# A nanobody against CutA1, one replacement at a time

Let's begin with the surface our nanobody covers on CutA1, a divalent ion tolerance protein. On one side, strands display a phenylalanine and a tryptophan among several glutamates. Beside them, a loop runs out of a helix and offers its backbone for hydrogen bonding. The nanobody's CDR1 and CDR2 meet that loop, while CDR3 spans both loop and strands.

Here is the target: MEFYVVLITAPDEQSAREIAMKLVEEDLAKCVNIVKNITSIFTWEGKIETAPEALMIAKTRKDKFQSLMQRVKELHSYTVAEVIALPIVEGSEAYLSWLRS

And here is the starting design: EVQLVESGGGLVQPGGSLTLSCAASGFTFSRLVMAWYRQAPGKKRELVAGIISNGRTEYMDSVKGRFTISRDNAKNSVYLQMNSLRAEDTAVYYCATAEYIKGYPFKEERLKLWGQGTLVTVSS

The predicted pose of the binder on its target:
């Protein structure tokens, strides 16, 4: 069984909470941490821009990632949602057993 | 051809009401932000109201409680209900749209597609 950490940004903490709640309610993620008050620096149309955001850190099974990504796309206010995954290469056995359940 | 077409402008007495409509053709706006801007003669264009894809709205202070923006994704349209109209609301009203990626969604310079405008005149 493979597990992912999924990084998702949102325009503010409230937006992140709404998305995170749905992902957990619908069992697309087992847990979502929210880091509020991040600063995003990015290029838009040849200019460097800065924006405040919130970061969601979701933990889920690899086999749920495509459904999770599609659901975030539907829920997200951004036209193009930032949803990327990293593999969990190691973790405590009790925690990984909980993610699997 | 892609375009936004405003309608519903006209002459109205102070205290009256109008409903402005903006229809998108040649594209679907359900995932886009939509905004109403207005420009009075000799003035800069200013944001009146905006709405994002999930229905959240923003209004300029002088129109709060009097104006309501709404969207109907099935009809590919956005509306501005204007109540308790005042002489200072006289302007050409434009609808505009953009993608919402990051940052403040209703910046004038980020709004890529604009309608031709509809004139609202509030006069006795």
């Amino acid at each position: 069984m493979e597990f992912y950490v999924v990084l998702i940004t949102a325009p503010d903490e409230q937006s992140a909470r709404e998305i995170a709640m749905k992902l957990v309610e619908e069992d697309l993620a087992k847990c979502v941490n929210i880091v509020k008050n991040i600063t995003s620096i990015f290029t838009w149309e040849g200019k460097i821009e800065t924006a405040p955001e919130a970061l969601m850190i979701a933990k889920t099974r690899k086999d749920k990632f495509q459904s999770l990504m599609q659901r975030v796309k539907e829920l997200h206010s951004y036209t193009v949602a930032e949803v990327i995954a990293l593999p969990i290469v190691e973790g405590s056995e009790a925690y990984l057993s909980w993610l699997r359940s | 051809e892609v375009q936004l077409v405003e309608s519903g402008g006209g002459l109205v007495q102070p205290g009256g009401s109008l409903t402005l409509s903006c229809a998108a053709s040649g594209f679907t706006f359900s995932r886009l932000v939509m905004a109403w801007y207005r420009q009075a003669p000799g003035k800069k264009r200013e944001l009146v109201a905006g709405i994002i894809s999930n229905g959240r709205t923003e209004y300029m202070d002088s129109v709060k409680g009097r104006f309501t923006i709404s969207r109907d994704n099935a009809k590919n349209s956005v509306y501005l209900q204007m109540n308790s109209l005042r002489a200072e609301d006289t302007a050409v009203y434009y609808c505009a749209t953009a993608e919402y990626i990051k940052g403040y969604p209703f910046k004038e310079e980020r709004l890529k597609l604009w309608g031709q405008g509809t004139l609202v005149t509030v006069s006795s």

Every structure and every change in binding we discuss is computed, not measured. Residues are numbered sequentially along each chain, rather than by an antibody scheme. Each variant is built on, and compared with, the best design so far.

## 1. E99T

We start in CDR3, where E99 rests against target T79. With threonine here, affinity is expected to stay about the same, so we keep glutamate. T99 touches target W44 as well as T79, and the result suggests that the negative charge is dispensable.

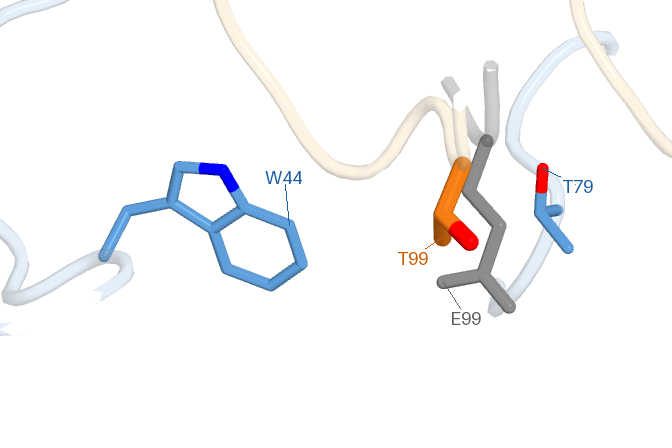
E99T beside target W44 and T79, with the old side chain gray, the new one orange and target residues blue. The close-ups each come from a single predicted structure, whose polar contacts are dashed; the description keeps to bonds found in a majority of the models.

## 2. I52V

Over in CDR2, I52 only grazes target S77. Trimming it to valine is computed to be favorable, and we carry V52 forward. Valine sits against S77, and binder S53 and N54 gain hydrogen bonds to the backbone of target H76 and L75, respectively. Binder R31 also settles against target T79, although R56 loses its bond to target S15. The smaller side chain probably lets CDR2 sit closer.

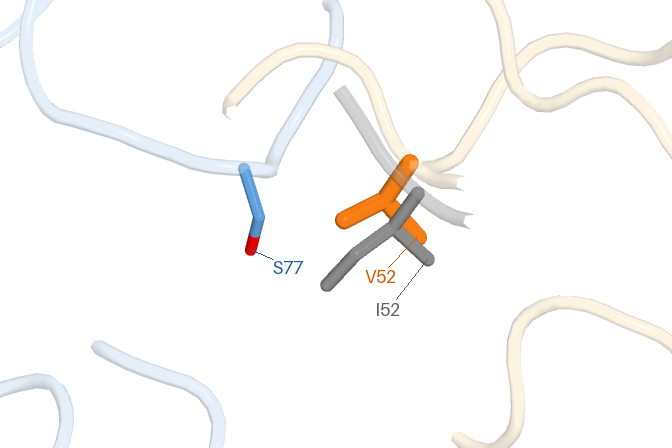
I52V with target S77.

## 3. K102F

K102 in CDR3 forms salt bridges with target E53 and E82, hydrogen-bonds to T9, and lies against F42 and Y78. Phenylalanine is expected to reduce affinity sharply, and the binder can no longer be placed reliably. A ring might suit the aromatic neighbors, but it offers the glutamates no positive charge.

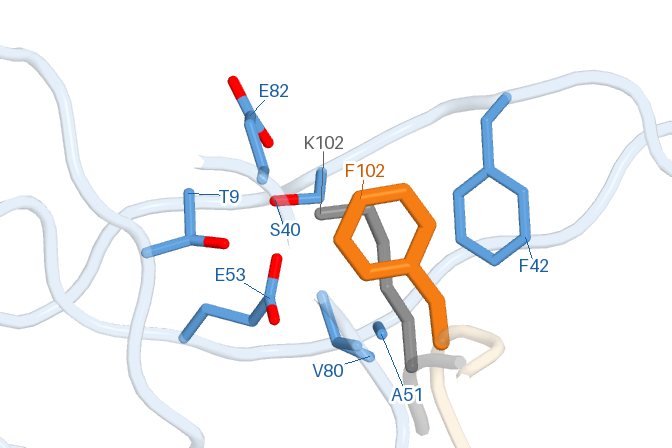
K102F among target T9, F42, E53 and E82.

## 4. V52A

What if V52, resting on target S77, shrinks to alanine? The replacement is computed to be unfavorable. Alanine hardly reaches S77, binder S53 loses its bond to target H76, and binder R31 no longer packs against target T79. Valine seems small enough to fit yet large enough to touch.

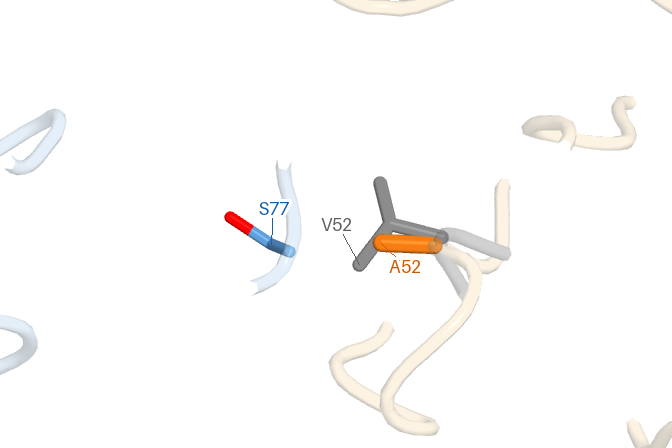
V52A with target S77.

## 5. Y100T

Y100 in CDR3 lays its ring against target S77 and Y78, while its backbone bonds to T79. Threonine is expected to reduce affinity. It adds hydrogen bonds to the backbone of target T79 and V80, but the ring's contacts disappear, and binder K102 loses touch with target Y78. The added bonds apparently cannot make up for that.

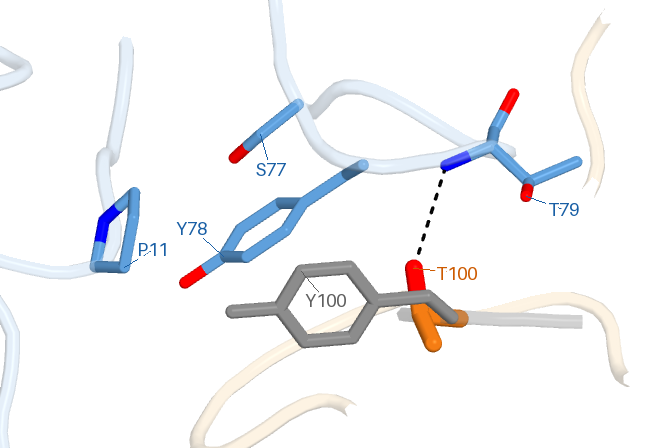
Y100T near target P11, S77, Y78 and T79.

## 6. G103L

G103, also in CDR3, has no side chain and merely brushes target A51. Leucine is expected to enhance affinity, and it joins the best design so far. It reaches target F42 and E49, though binder R110 gives up its contact with target W44. Covering more of the strand surface is a plausible source of the gain.

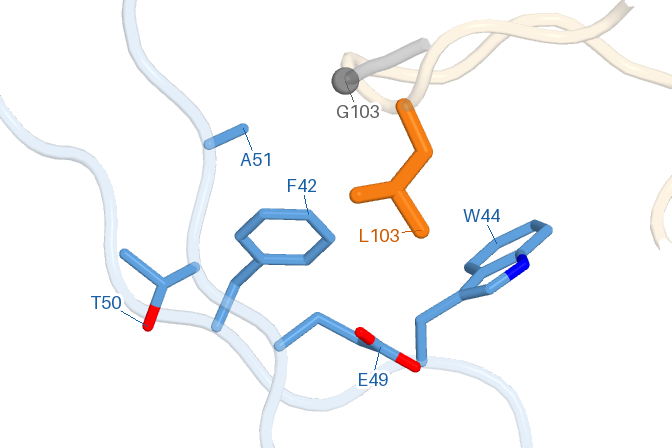
G103L with target F42, W44, E49 and A51.

## 7. I101F

Nearby, binder I101 leans on target W44 and V80. Phenylalanine in its place is computed to be favorable, so we keep F101. Its partners are unchanged, and the contacts alone don't explain the gain. Perhaps a flat ring fits the tryptophan better than a branched chain does.

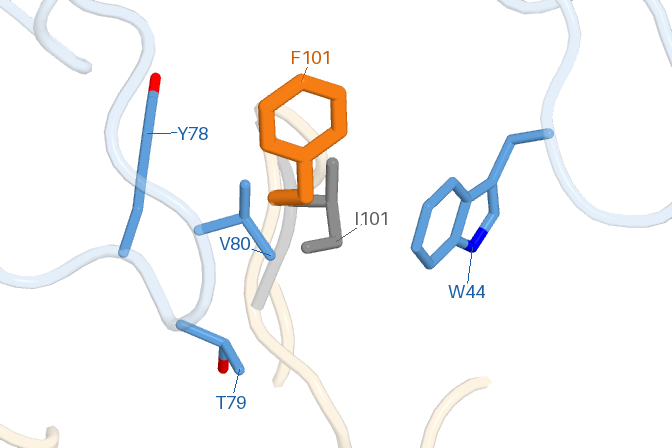
I101F beside target W44, Y78, T79 and V80.

## 8. L103P

Now proline replaces L103, which touches target F42 and E49. This variant is computed to be strongly unfavorable, and no trustworthy complex emerges. Proline restricts the backbone and lacks an amide hydrogen, so it may distort CDR3 right beside K102.

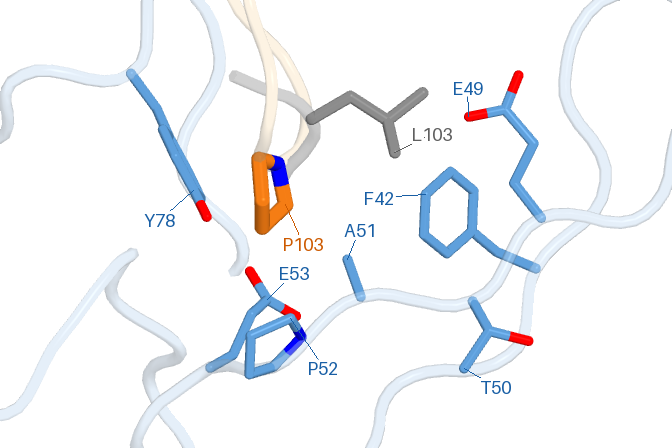
L103P with target F42, E49, A51 and E53.

## 9. Y100K

We return to Y100, with its ring on target S77 and Y78, and put in lysine. That is expected to reduce affinity greatly. Yet lysine keeps those contacts and the backbone bonds to target T79, so the explanation must lie elsewhere. One possibility is the cost of partly burying a charge without a partner.

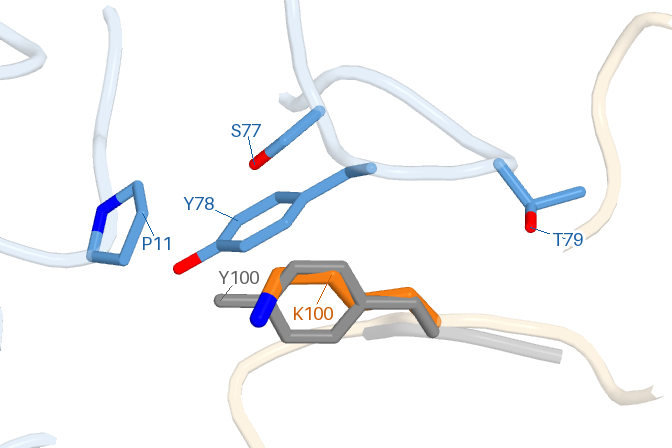
Y100K near target P11, S77, Y78 and T79.

## 10. Y100M

How does methionine fare in place of the same tyrosine, against target S77 and Y78? It is computed to be unfavorable, though less so than lysine. Again the contacts persist. A flexible, neutral chain may avoid the cost of a charge while fitting less snugly than the ring.

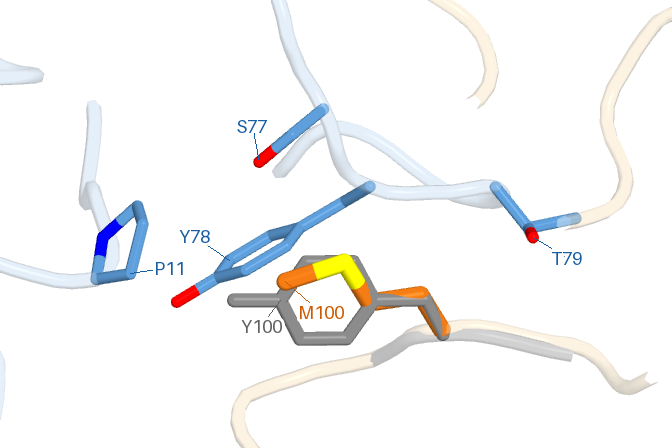
Y100M near target P11, S77, Y78 and T79.

## 11. Y100H

Histidine puts a different ring where Y100 meets target S77 and Y78. The replacement is expected to reduce affinity substantially. H100 keeps the contact with target Y78 and the bonds to T79, but trades packing against S77 for a hydrogen bond to its backbone. A smaller, more polar ring may suit this spot poorly, though the contacts hardly explain so large a loss.

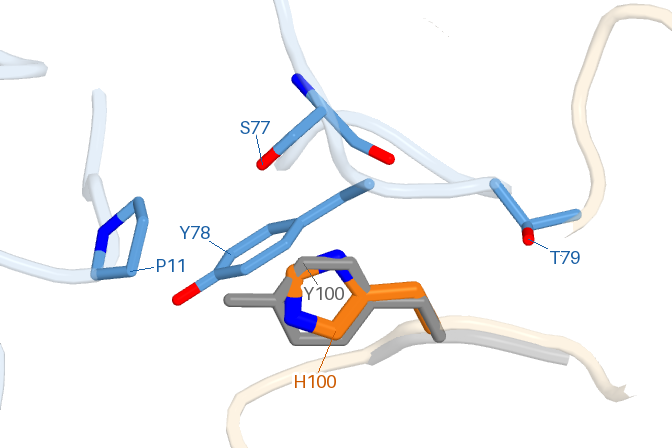
Y100H near target P11, S77, Y78 and T79.

## 12. Y100D

Aspartate swaps the Y100 ring on target S77 and Y78 for a short acid. It is computed to be highly unfavorable, leaving the binding geometry uncertain, and tyrosine stays. A carboxylate would cover little surface and is probably costly to pull out of water here.

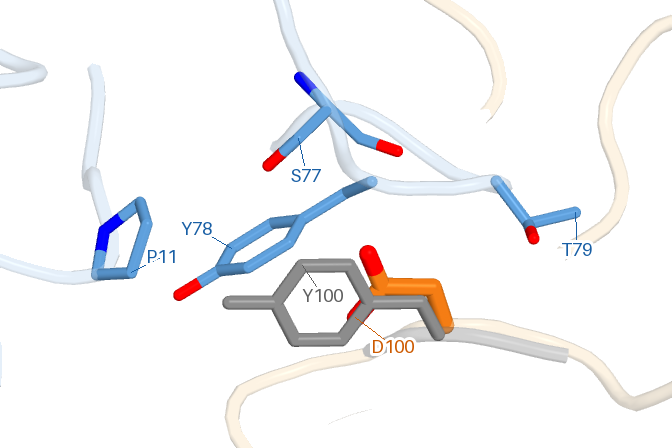
Y100D near target P11, S77, Y78 and T79.

## 13. N54L

Back in CDR2, N54 hydrogen-bonds to the backbone of target L75 and touches H76 and S77. Leucine is expected to reduce affinity. It spreads across target E74 through S77, and binder R31, Y100 and F101 gain contacts too, but the bond to L75 is gone. That bond seems to be worth more than the extra packing.

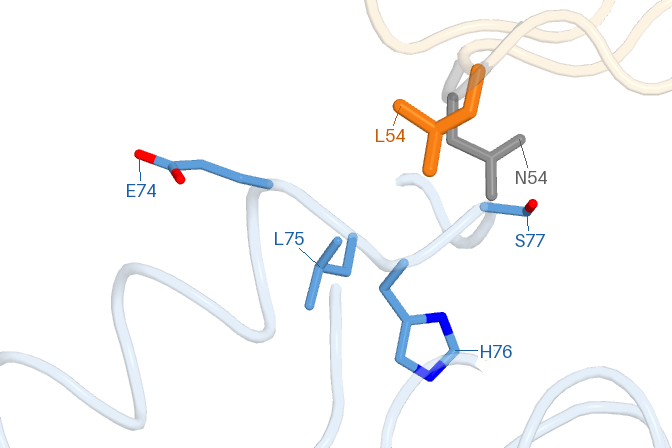
N54L along target E74, L75, H76 and S77.

## 14. L103Q

Consider glutamine in place of L103, which lies against target F42 and E49. The change is computed to be roughly neutral, so leucine remains. Glutamine instead bonds to the backbone of target T50 and touches A51. Apparently this position can engage the strand through either polar or nonpolar contacts.

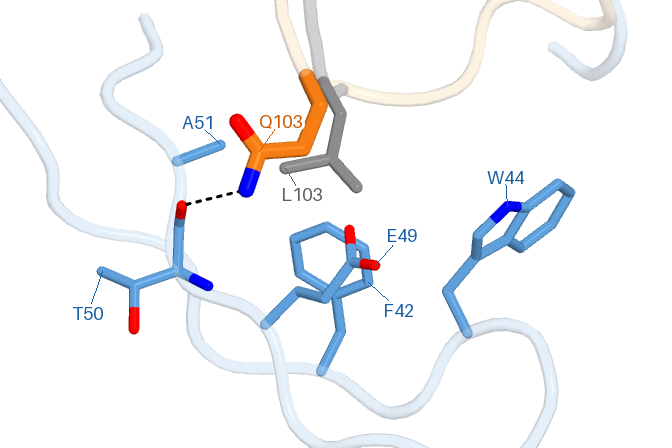
L103Q with target F42, E49, T50 and A51.

## 15. R56Y

In the best design so far, R56 of CDR2 hydrogen-bonds to target S15. Tyrosine is expected to reduce affinity severely, and the variant finds no dependable placement. Arginine formed salt bridges with target D12 and E18 in the starting design, so losing its charge near those acids may matter.

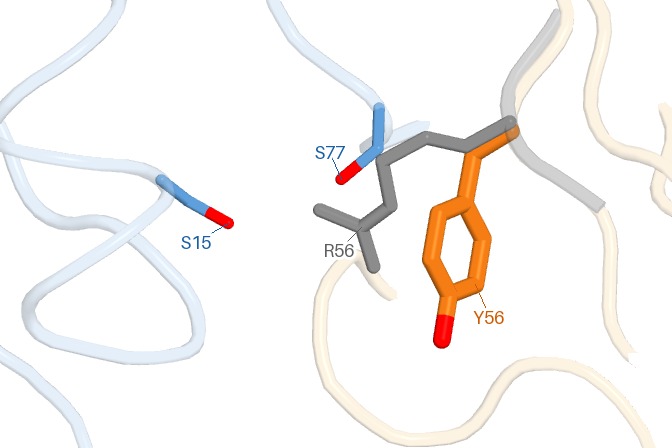
R56Y laid onto the earlier design's pose, with target S15 and S77.

## 16. K102Y

Tyrosine now replaces K102, which pairs with target E53 and E82 and touches F42 and Y78. The result is computed to be very unfavorable, with no reliable arrangement of the complex. As with phenylalanine, the likely problem is the missing charge, which a hydroxyl cannot supply.

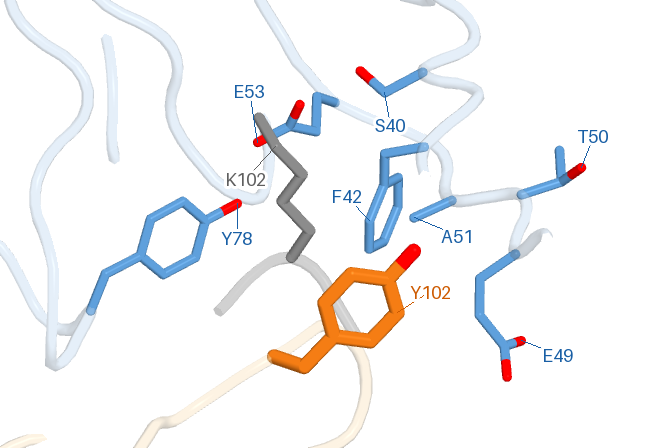
K102Y among target F42, E49, E53 and Y78.

## 17. E99F

Binder E99 by now touches both target W44 and T79. Replacing it with phenylalanine is expected to enhance affinity, and we adopt F99. The ring keeps those partners and adds target V80, while binder S53 gains a bond to the backbone of target Y78. Since threonine made little difference earlier, the larger nonpolar surface probably matters more than removing the charge.

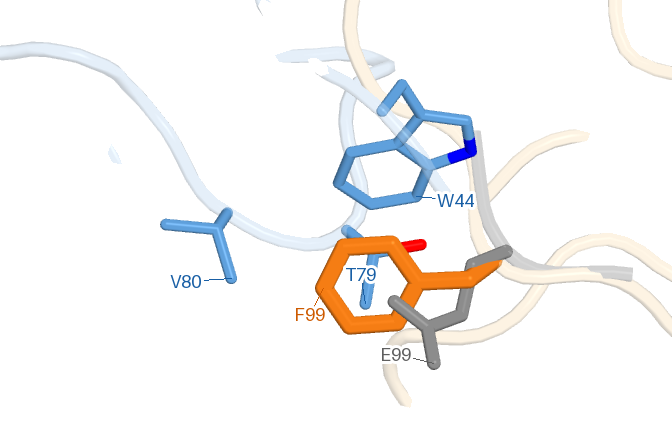
E99F beside target W44, T79 and V80.

## What this target wants

The best design overall is I52V+E99F+I101F+G103L, a combination expected to enhance affinity greatly over the start.

Its sequence is: EVQLVESGGGLVQPGGSLTLSCAASGFTFSRLVMAWYRQAPGKKRELVAGIVSNGRTEYMDSVKGRFTISRDNAKNSVYLQMNSLRAEDTAVYYCATAFYFKLYPFKEERLKLWGQGTLVTVSS

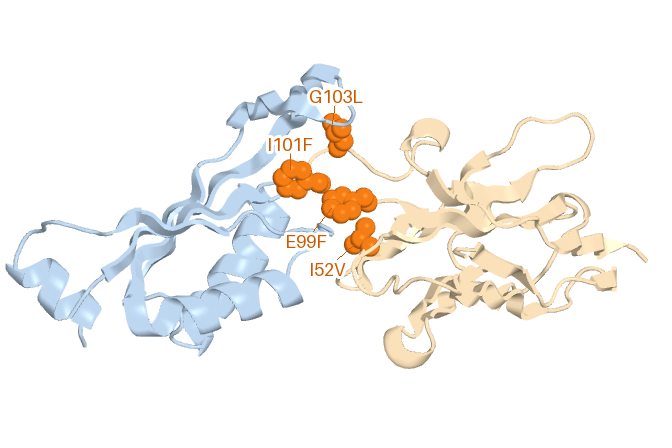
The whole final complex, with the target pale blue, the binder pale orange and side chains that differ from the start as orange spheres.

So what should we take away? In CDR3, the predictions favor phenylalanines at 99 and 101 against target W44, and tyrosine at 100 against target S77 and Y78, with its backbone bonded to T79. They favor lysine at 102 for target E53 and E82, and accept either leucine or glutamine at 103.

In CDR2, they favor valine at 52, a hydrogen-bonding asparagine at 54 and arginine at 56, near target S15 and E18. The final complex, which is modelled with confidence, also has binder R31 and S53 bonding to the target's backbone and binder K112 pairing with target E45, though none of these was varied.

The predictions argue against trading the positive charges at 56 and 102 for rings, placing proline at 103, shrinking 52 to alanine or putting leucine at 54. They also disfavor every replacement tried for Y100, above all histidine and the charged side chains.